# Mutating a minibinder against a DUF4143 domain-containing protein

Our target was a DUF4143 domain-containing protein from the Terrabacteria group.

Target sequence: MTEGTECDNISKTLKNDQSEITRKTVSKYIGYLENAFLFYEAKRYDLKGKKYLANNSKYYLCDTSFRYAVNGTRNMDFGRVYENIVYLELRRRGYEVYVGKLYKKEVDFVAKKREAQIYIQVSDNISDEKTFEGEYSPLLAIRDAYPKMIIARTHHETYDYKGVQVVDICRWLRE

Starting minibinder: MTYREQIEALPPEGGYDVDFELIDKEDGEVLLFGTYQSRASALRAVDFMNEKAKENPNYEVKVEIIPQN

Backbone model:
């Protein structure tokens, strides 16, 4: 969770005003603003040029407000919901997370942590052959040895397809 | 009425979903997708998206308010 980052920023501001406000008091004020949390920015990373792109960042919710919508009777784009959940979990695991670009193709995430790098595609359902190919094809186009995975709601054990690990999202979240 | 004004008129205690998207009109790509169930969160979200749309004229903000039943 990035709540600590926003909380730390507010605390620094209050201390710069030479207030005696403690970190405990700052946490209380954050509680009053809990519904005001913003979005994380995920910058795009061009895999061929190995450079960050300044335009068209994607943004992900800082919290899990999706749980209320998922439990309702509404039609939701669960692919986008799962994408946001995976983004937050990658950050929680300590990764820096980018949206990958390889020519005209998008890779949902490029996750970097020290020397580790992982390429991830997220989907709700890959039982359809065209959908599955659309997920793994961009990963196969990446010409390096870093791990490549698809996270989706498969209801199956983890398996490998052409060097791409396919993992059920509920199992992945528990790892 | 602007999206912000519509959200300001909502009950502060909830009873609705506020769905929103930030879209790049040039290629139709969804850059931000989300939903909030409180007026305060929805106001922050629409302010954030309006700021981004001000910075980039190709961006479009979409908001839908859906009553919970």
């Amino acid at each position: 969770m990035t709540e600590g980052t926003e909380c730390d920023n507010i605390s620094k501001t209050l201390k710069n005003d030479q207030s005696e406000i403690t970190r405990k008091t700052v946490s209380k004020y954050i509680g009053y603003l809990e519904n005001a949390f913003l979005f994380y920015e995920a910058k795009r990373y061009d895999l061929k040029g190995k450079k960050y792109l300044a335009n068209n960042s994607k943004y992900y919710l800082c919290d899990t407000s999706f749980r209320y919508a998922v439990n309702g009777t509404r039609n939701m784009d669960f692919g986008r919901v799962y994408e946001n959940i995976v983004y937050l979990e990658l950050r929680r695991r300590g990764y820096e997370v980018y949206v990958g670009k390889l020519y005209k193709k998008e890779v949902d995430f490029v996750a970097k942590k020290r020397e580790a790098q992982i390429y991830i595609q997220v989907s709700d359902n890959i039982s359809d052959e065209k959908t599955f190919e659309g997920e793994y094809s961009p990963l196969l186009a990446i010409r390096d040895a870093y791990p490549k995975m698809i996270i989706a709601r498969t209801h199956h054990e983890t398996y490998d397809y052409k060097g791409v690990q396919v993992v059920d999202i509920c199992r992945w979240l528990r790892e | 009425m602007t999206y912000r004004e519509q959200i300001e008129a909502l009950p502060p205690e909830g009873g609705y979903d506020v769905d929103f998207e930030l879209i790049d009109k040039e290629d139709g790509e969804v850059l931000l997708f989300g939903t909030y169930q409180s007026r305060a969160s929805a106001l922050r979200a629409v302010d954030f998206m309006n700021e981004k749309a001000k910075e980039n004229p190709n961006y479009e903000v979409k908001v839908e308010i859906i009553p919970q039943n």

Every structure and binding outcome you will meet here was predicted by computation, and none was measured.

## 1. L31F

Let's begin on the binder's second strand, where L31 rested against target N56 and made a backbone-to-backbone hydrogen bond with target Y59. Following L31F, the complex showed impaired predicted binding.

Phenylalanine kept those contacts, but binder D24 lost its hydrogen bond to N56. The larger ring may have crowded that polar neighborhood. The starting design remained the current lead.

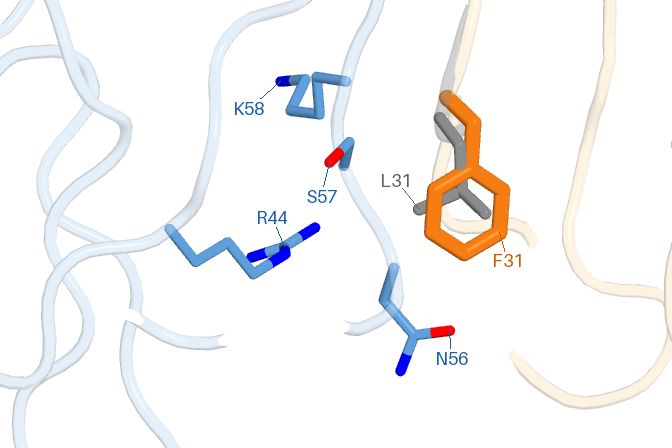
L31F near target R44, N56, S57 and K58, with the old side chain gray, the new one orange and target residues blue. Dashes in these pictures mark polar contacts in a single prediction; the description keeps to bonds found in a majority of the models.

## 2. A45F

Binder A45, on the second helix, sat against target F39. Basically, A45F pushed predicted binding sharply downward.

The mutant had no reliable placement on the target. Alanine offers only a methyl group, and where that already reaches the partner, there is probably no room for a ring.

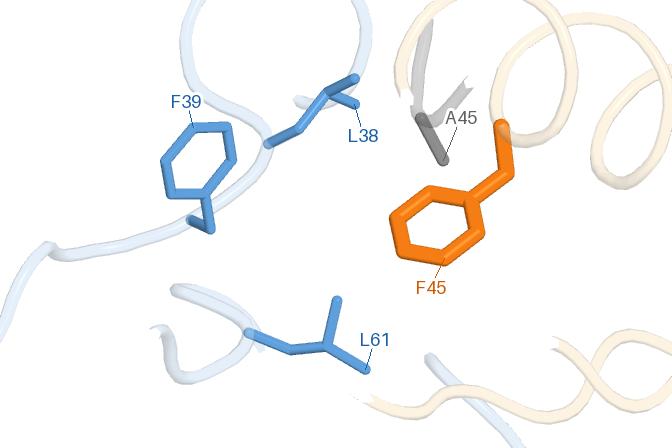
A45F with target L38, F39 and L61.

## 3. Q37N/R44Y/F48M

Binder Q37, in a loop, grazed target S65 and Y68. On the second helix, binder R44 leaned on target L38, and F48 on target F39 and Y59. The likely effect of Q37N/R44Y/F48M was that binding got much weaker.

No convincing complex emerged. Losing the ring at 48 could have loosened the aromatic packing, but with three mutations together we could not assign blame.

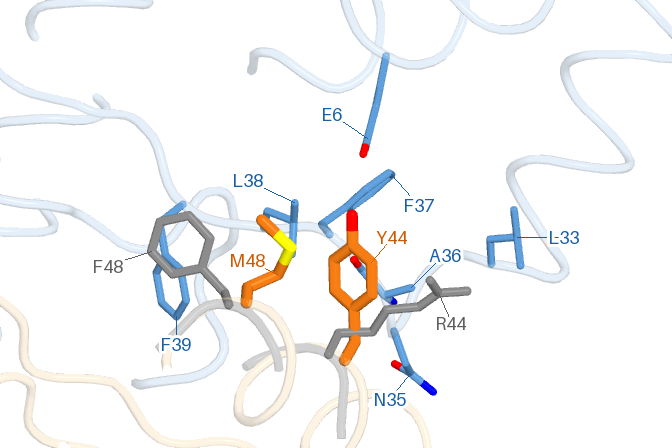
R44Y and F48M, laid onto the earlier design's pose, near target E34's neighbors L33, N35, A36, F37, L38 and F39, along with E6.

## 4. T35L

On the binder's second strand, T35 hydrogen-bonded through its backbone to target S65. For T35L, the computed verdict was that binding worsened.

Leucine found no lasting contact, and binder D17 and D19 lost their salt bridges to target R74. Threonine's branched side chain suits a strand, so replacing it may have shifted the local backbone and the charged residues nearby.

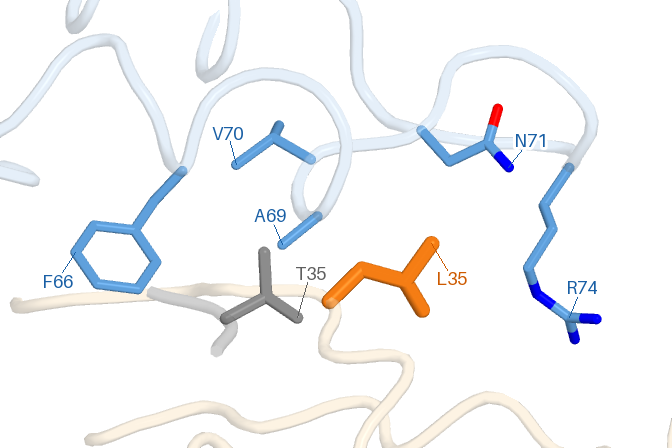
T35L with target F66, A69, V70, N71 and R74.

## 5. D19S

Binder D19, on the first strand, formed a salt bridge with target R74. After D19S, the modelled complex showed impaired binding.

Serine made no persistent contact with the target. Being shorter and uncharged, it presumably could not replace a carboxylate opposite that arginine.

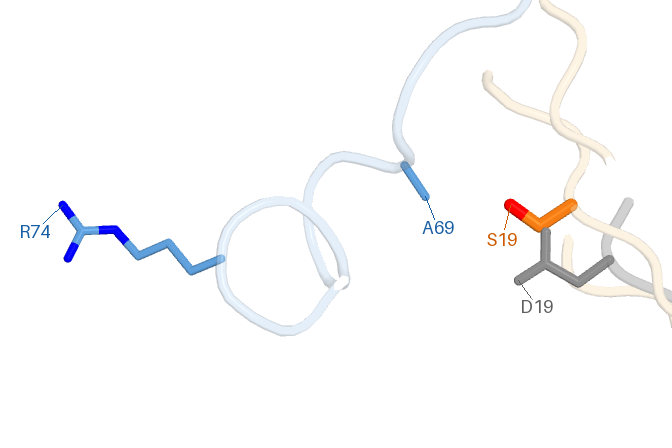
D19S with target A69 and R74.

## 6. F20V

Next door, binder F20 nestled against target F39 and L61. Put simply, F20V drove predicted binding far downward.

The binder could no longer be placed with confidence. Valine is hydrophobic too, but it probably lacked the reach and broad face needed to cover this patch.

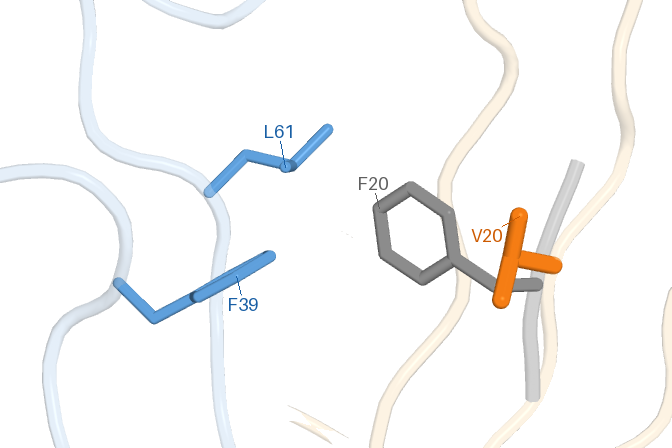
F20V with target F39 and L61.

## 7. F33Y/Q37R/F48Y

Binder F33, on the second strand, lay against target M76 and R80. Q37 brushed target S65 and Y68, while F48 met target F39 and Y59. The expected effect of F33Y/Q37R/F48Y was much weaker binding.

There was no dependable pose to inspect. The mutant added hydroxyls to two rings and a positive charge to the loop, and this result alone could not separate their effects.

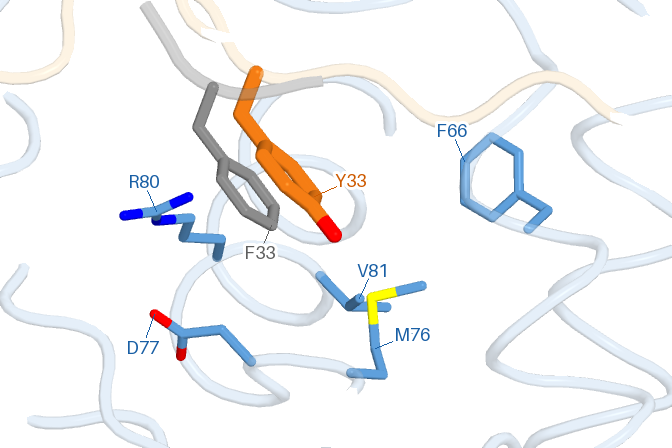
F33Y with target F66, M76, D77, R80 and V81.

## 8. L32W

Binder L32, also on the second strand, touched the rings of target F39 and Y59. With L32W, the prediction was that binding worsened greatly.

The complex had no trustworthy arrangement. Binder F48 touched those same rings, so the space was probably well filled already, leaving little for a bulky indole.

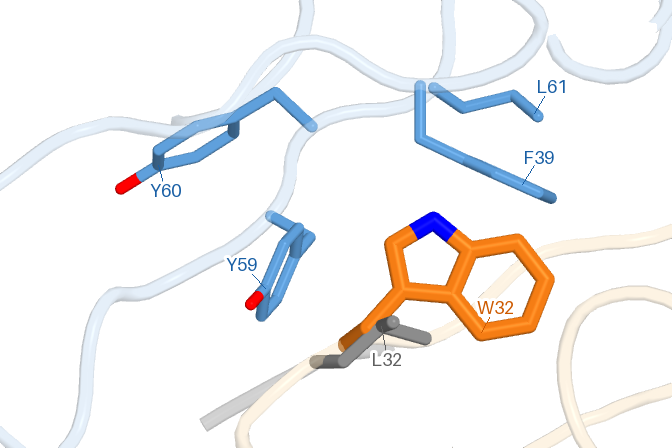
L32W with target F39, Y59, Y60 and L61.

## 9. Y36M

Farther along that strand, binder Y36 rested on target L61. Following Y36M, the complex showed improved predicted binding.

Methionine settled against target L38 instead. A flexible, nonpolar chain may have followed this hydrophobic surface better than a rigid ring bearing a hydroxyl. This mutant became the current lead, and we carried Y36M forward.

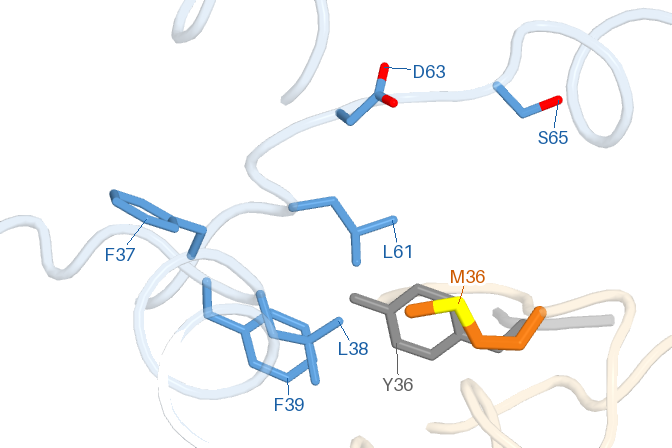
Y36M with target F37, L38, F39, L61, D63 and S65.

## 10. F20L

In the current lead, binder F20 lay against target F39. In essence, F20L sent predicted binding steeply downward.

Leucine held no stable contact, and binder M36 lost touch with target L38. Taken with valine, this suggested that the site needed the size and flat shape of the ring, and that it helped position neighboring contacts.

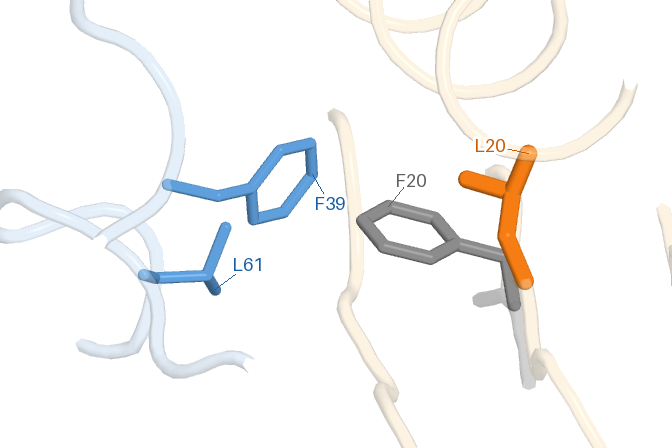
F20L with target F39 and L61.

## 11. Q37R

Back in the binder's loop, Q37 only skimmed target S65. The likely consequence of Q37R was that binding got weaker.

Arginine just brushed target Y68, while binder D17 stopped packing against target R74. These small changes did not clearly explain the result. Q37R might have contributed to the drop in mutant 7, although the background differed.

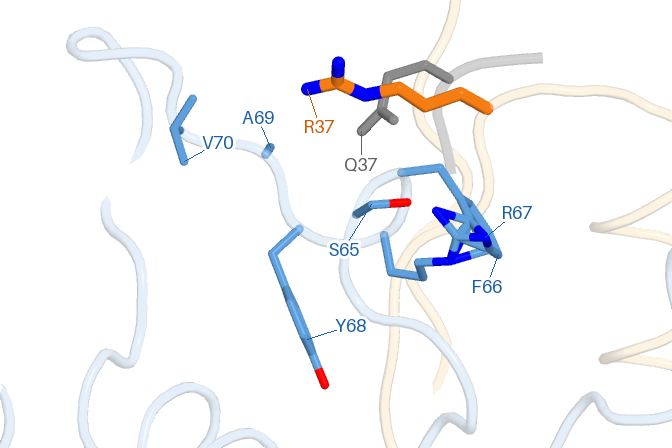
Q37R with target S65, F66, R67, Y68, A69 and V70.

## 12. L31I/R44H/F48Y

Here binder L31 had its backbone bond to target Y59. Binder R44 formed a salt bridge with target E34 and touched N35, and F48 lay against target F39 and Y59. For L31I/R44H/F48Y, the calculation indicated that binding worsened.

I31 kept the backbone bond and added packing against target Y59. H44 touched target N35 and L38 without the salt bridge, and Y48 preserved the aromatic contacts. Binder K52 gained a hydrogen bond to target Y59.

However, binder D24 and the binder's own Y59 lost their hydrogen bonds to target N56, and A45 came away from target F39. Those losses may have outweighed the gains, though no single mutation could be held responsible.

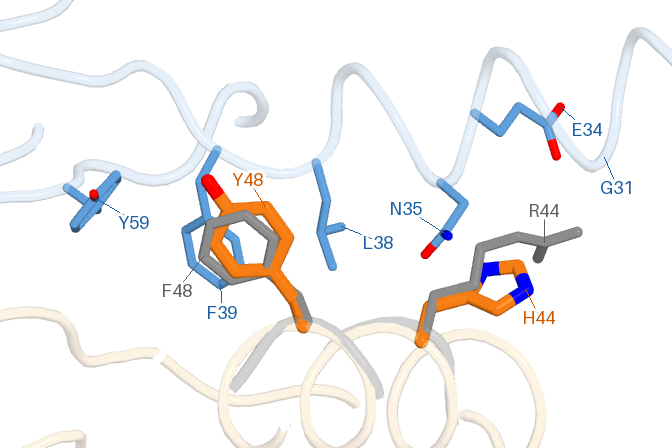
R44H and F48Y with target G31, E34, N35, L38, F39 and Y59.

## 13. D24N/F33Y/R44M

Binder D24, on the first strand, hydrogen-bonded to target N56, and F33 rested on target R80. Binder R44 paired with target E34 and touched N35. Following D24N/F33Y/R44M, the modelled complex showed improved binding.

N24 kept the hydrogen bond, and binder L31 regained contact with N56. Y33 lay against target M76, D77 and R80 and hydrogen-bonded to the backbone of D77, a role well suited to tyrosine's hydroxyl. M44 gave up the salt bridge but stretched along target E34, N35 and L38.

Broader packing and the new hydrogen bond plausibly helped, but the credit belonged to the set, especially as F33Y had also appeared in mutant 7. All three mutations joined Y36M in the current lead.

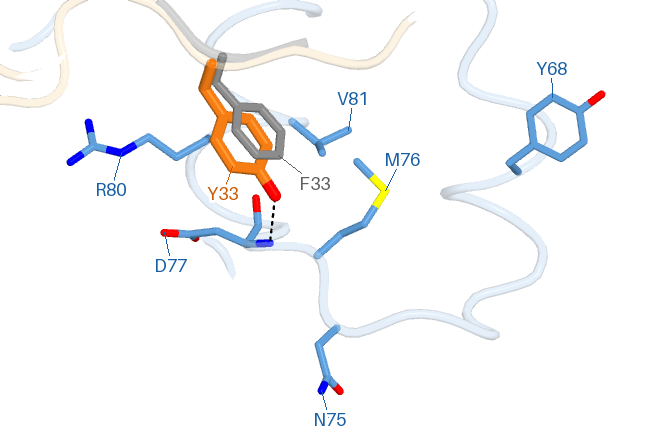
F33Y with target Y68, N75, M76, D77, R80 and V81.

## 14. V30D/L31W/Q37F

Binder V30, on the second strand, leaned on target R80. L31 touched target N56 and bonded to the backbone of target Y59, while Q37 grazed target Y68. Basically, V30D/L31W/Q37F pushed predicted binding a long way downward.

No credible pose was found. You might expect aspartate to suit R80, but it is a poor strand former, and two bulky rings arrived with it. Any of these could have disturbed the fit.

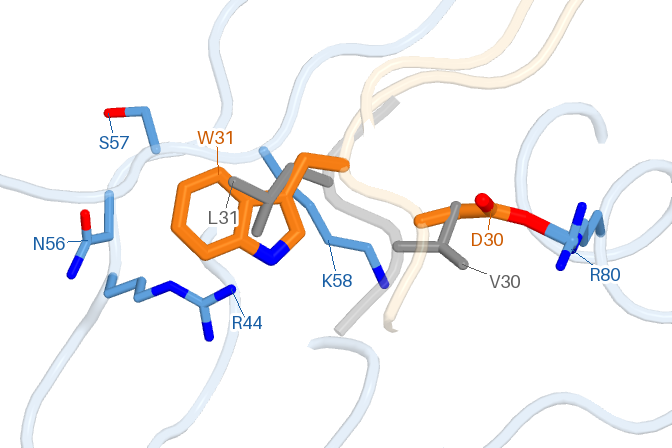
L31W and V30D with target R44, N56, S57, K58 and R80.

## 15. L31Y

In the current lead, binder L31 still sat beside target N56, its backbone bonded to target Y59. The expected effect of L31Y was that binding got weaker.

Tyrosine preserved those contacts, yet binder N24 lost its hydrogen bond to N56. As in mutant 1, a ring here seemed to disturb the neighboring polar pair.

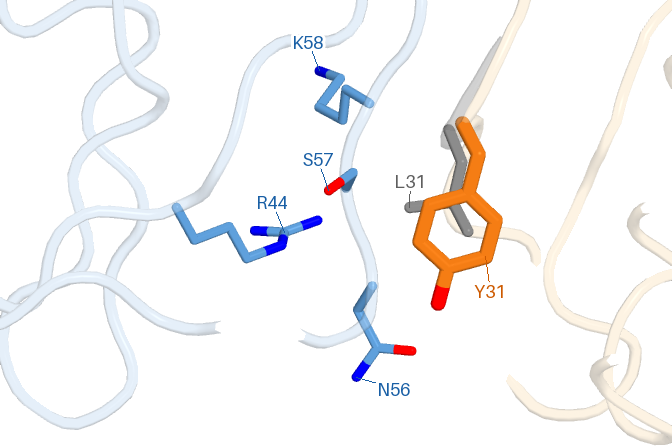
L31Y with target R44, N56, S57 and K58.

## 16. L31F

This mutant revisited L31F in the current lead, where leucine touched target N56 and shared a backbone bond with target Y59. The prediction for L31F was that binding worsened.

The residue's own contacts survived, and the hydrogen bond from N24 to target N56 disappeared. Phenylalanine, tyrosine and, in combination, isoleucine had all coincided with losing the bond from position 24, suggesting that leucine's particular shape left room for it.

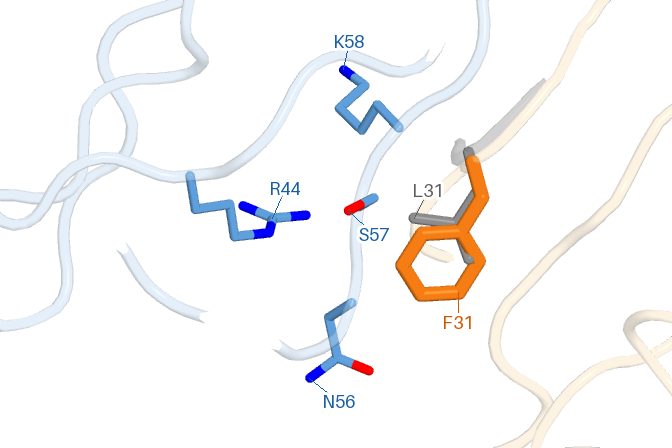
L31F with target R44, N56, S57 and K58.

## What the predictions favored

The best design overall was mutant 13, carrying D24N/F33Y/Y36M/R44M. Its predicted binding was far better than that of the starting design, and its interface was modelled with confidence.

Final sequence: MTYREQIEALPPEGGYDVDFELINKEDGEVLLYGTMQSRASALMAVDFMNEKAKENPNYEVKVEIIPQN

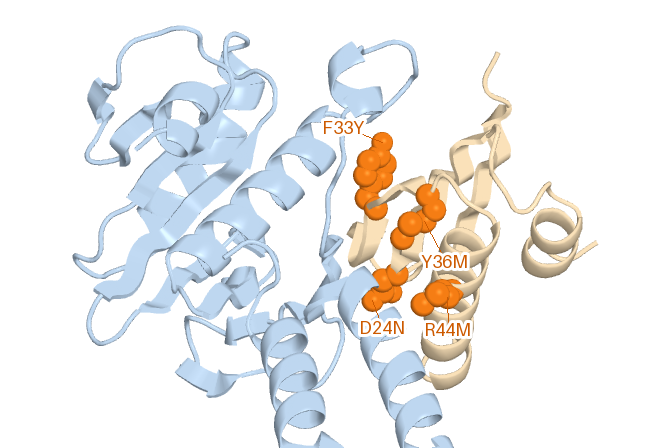
The whole final complex, with the target pale blue, the binder pale orange and the side chains that differ from the start as orange spheres.

So what did this target want? Around target F39 and Y59, the predictions favored closely fitted hydrophobic residues on the binder: phenylalanine at 20, leucine at 32 and a small alanine at 45, with F48 alongside. Beside target L38, they favored flexible methionine at 36.

Around that center, they favored an acidic residue at 19, joining D17 opposite target R74, and threonine over leucine at 35. Leucine at 31 paired its backbone with target Y59 while allowing position 24 to hydrogen-bond to target N56. N24, Y33 and M44 were favored as a group, with the tyrosine reaching the backbone of target D77.

The things to avoid, by these predictions, were shrinking F20, putting large rings at 32 or 45, placing aromatics at 31, removing the charge at 19 and introducing arginine at 37.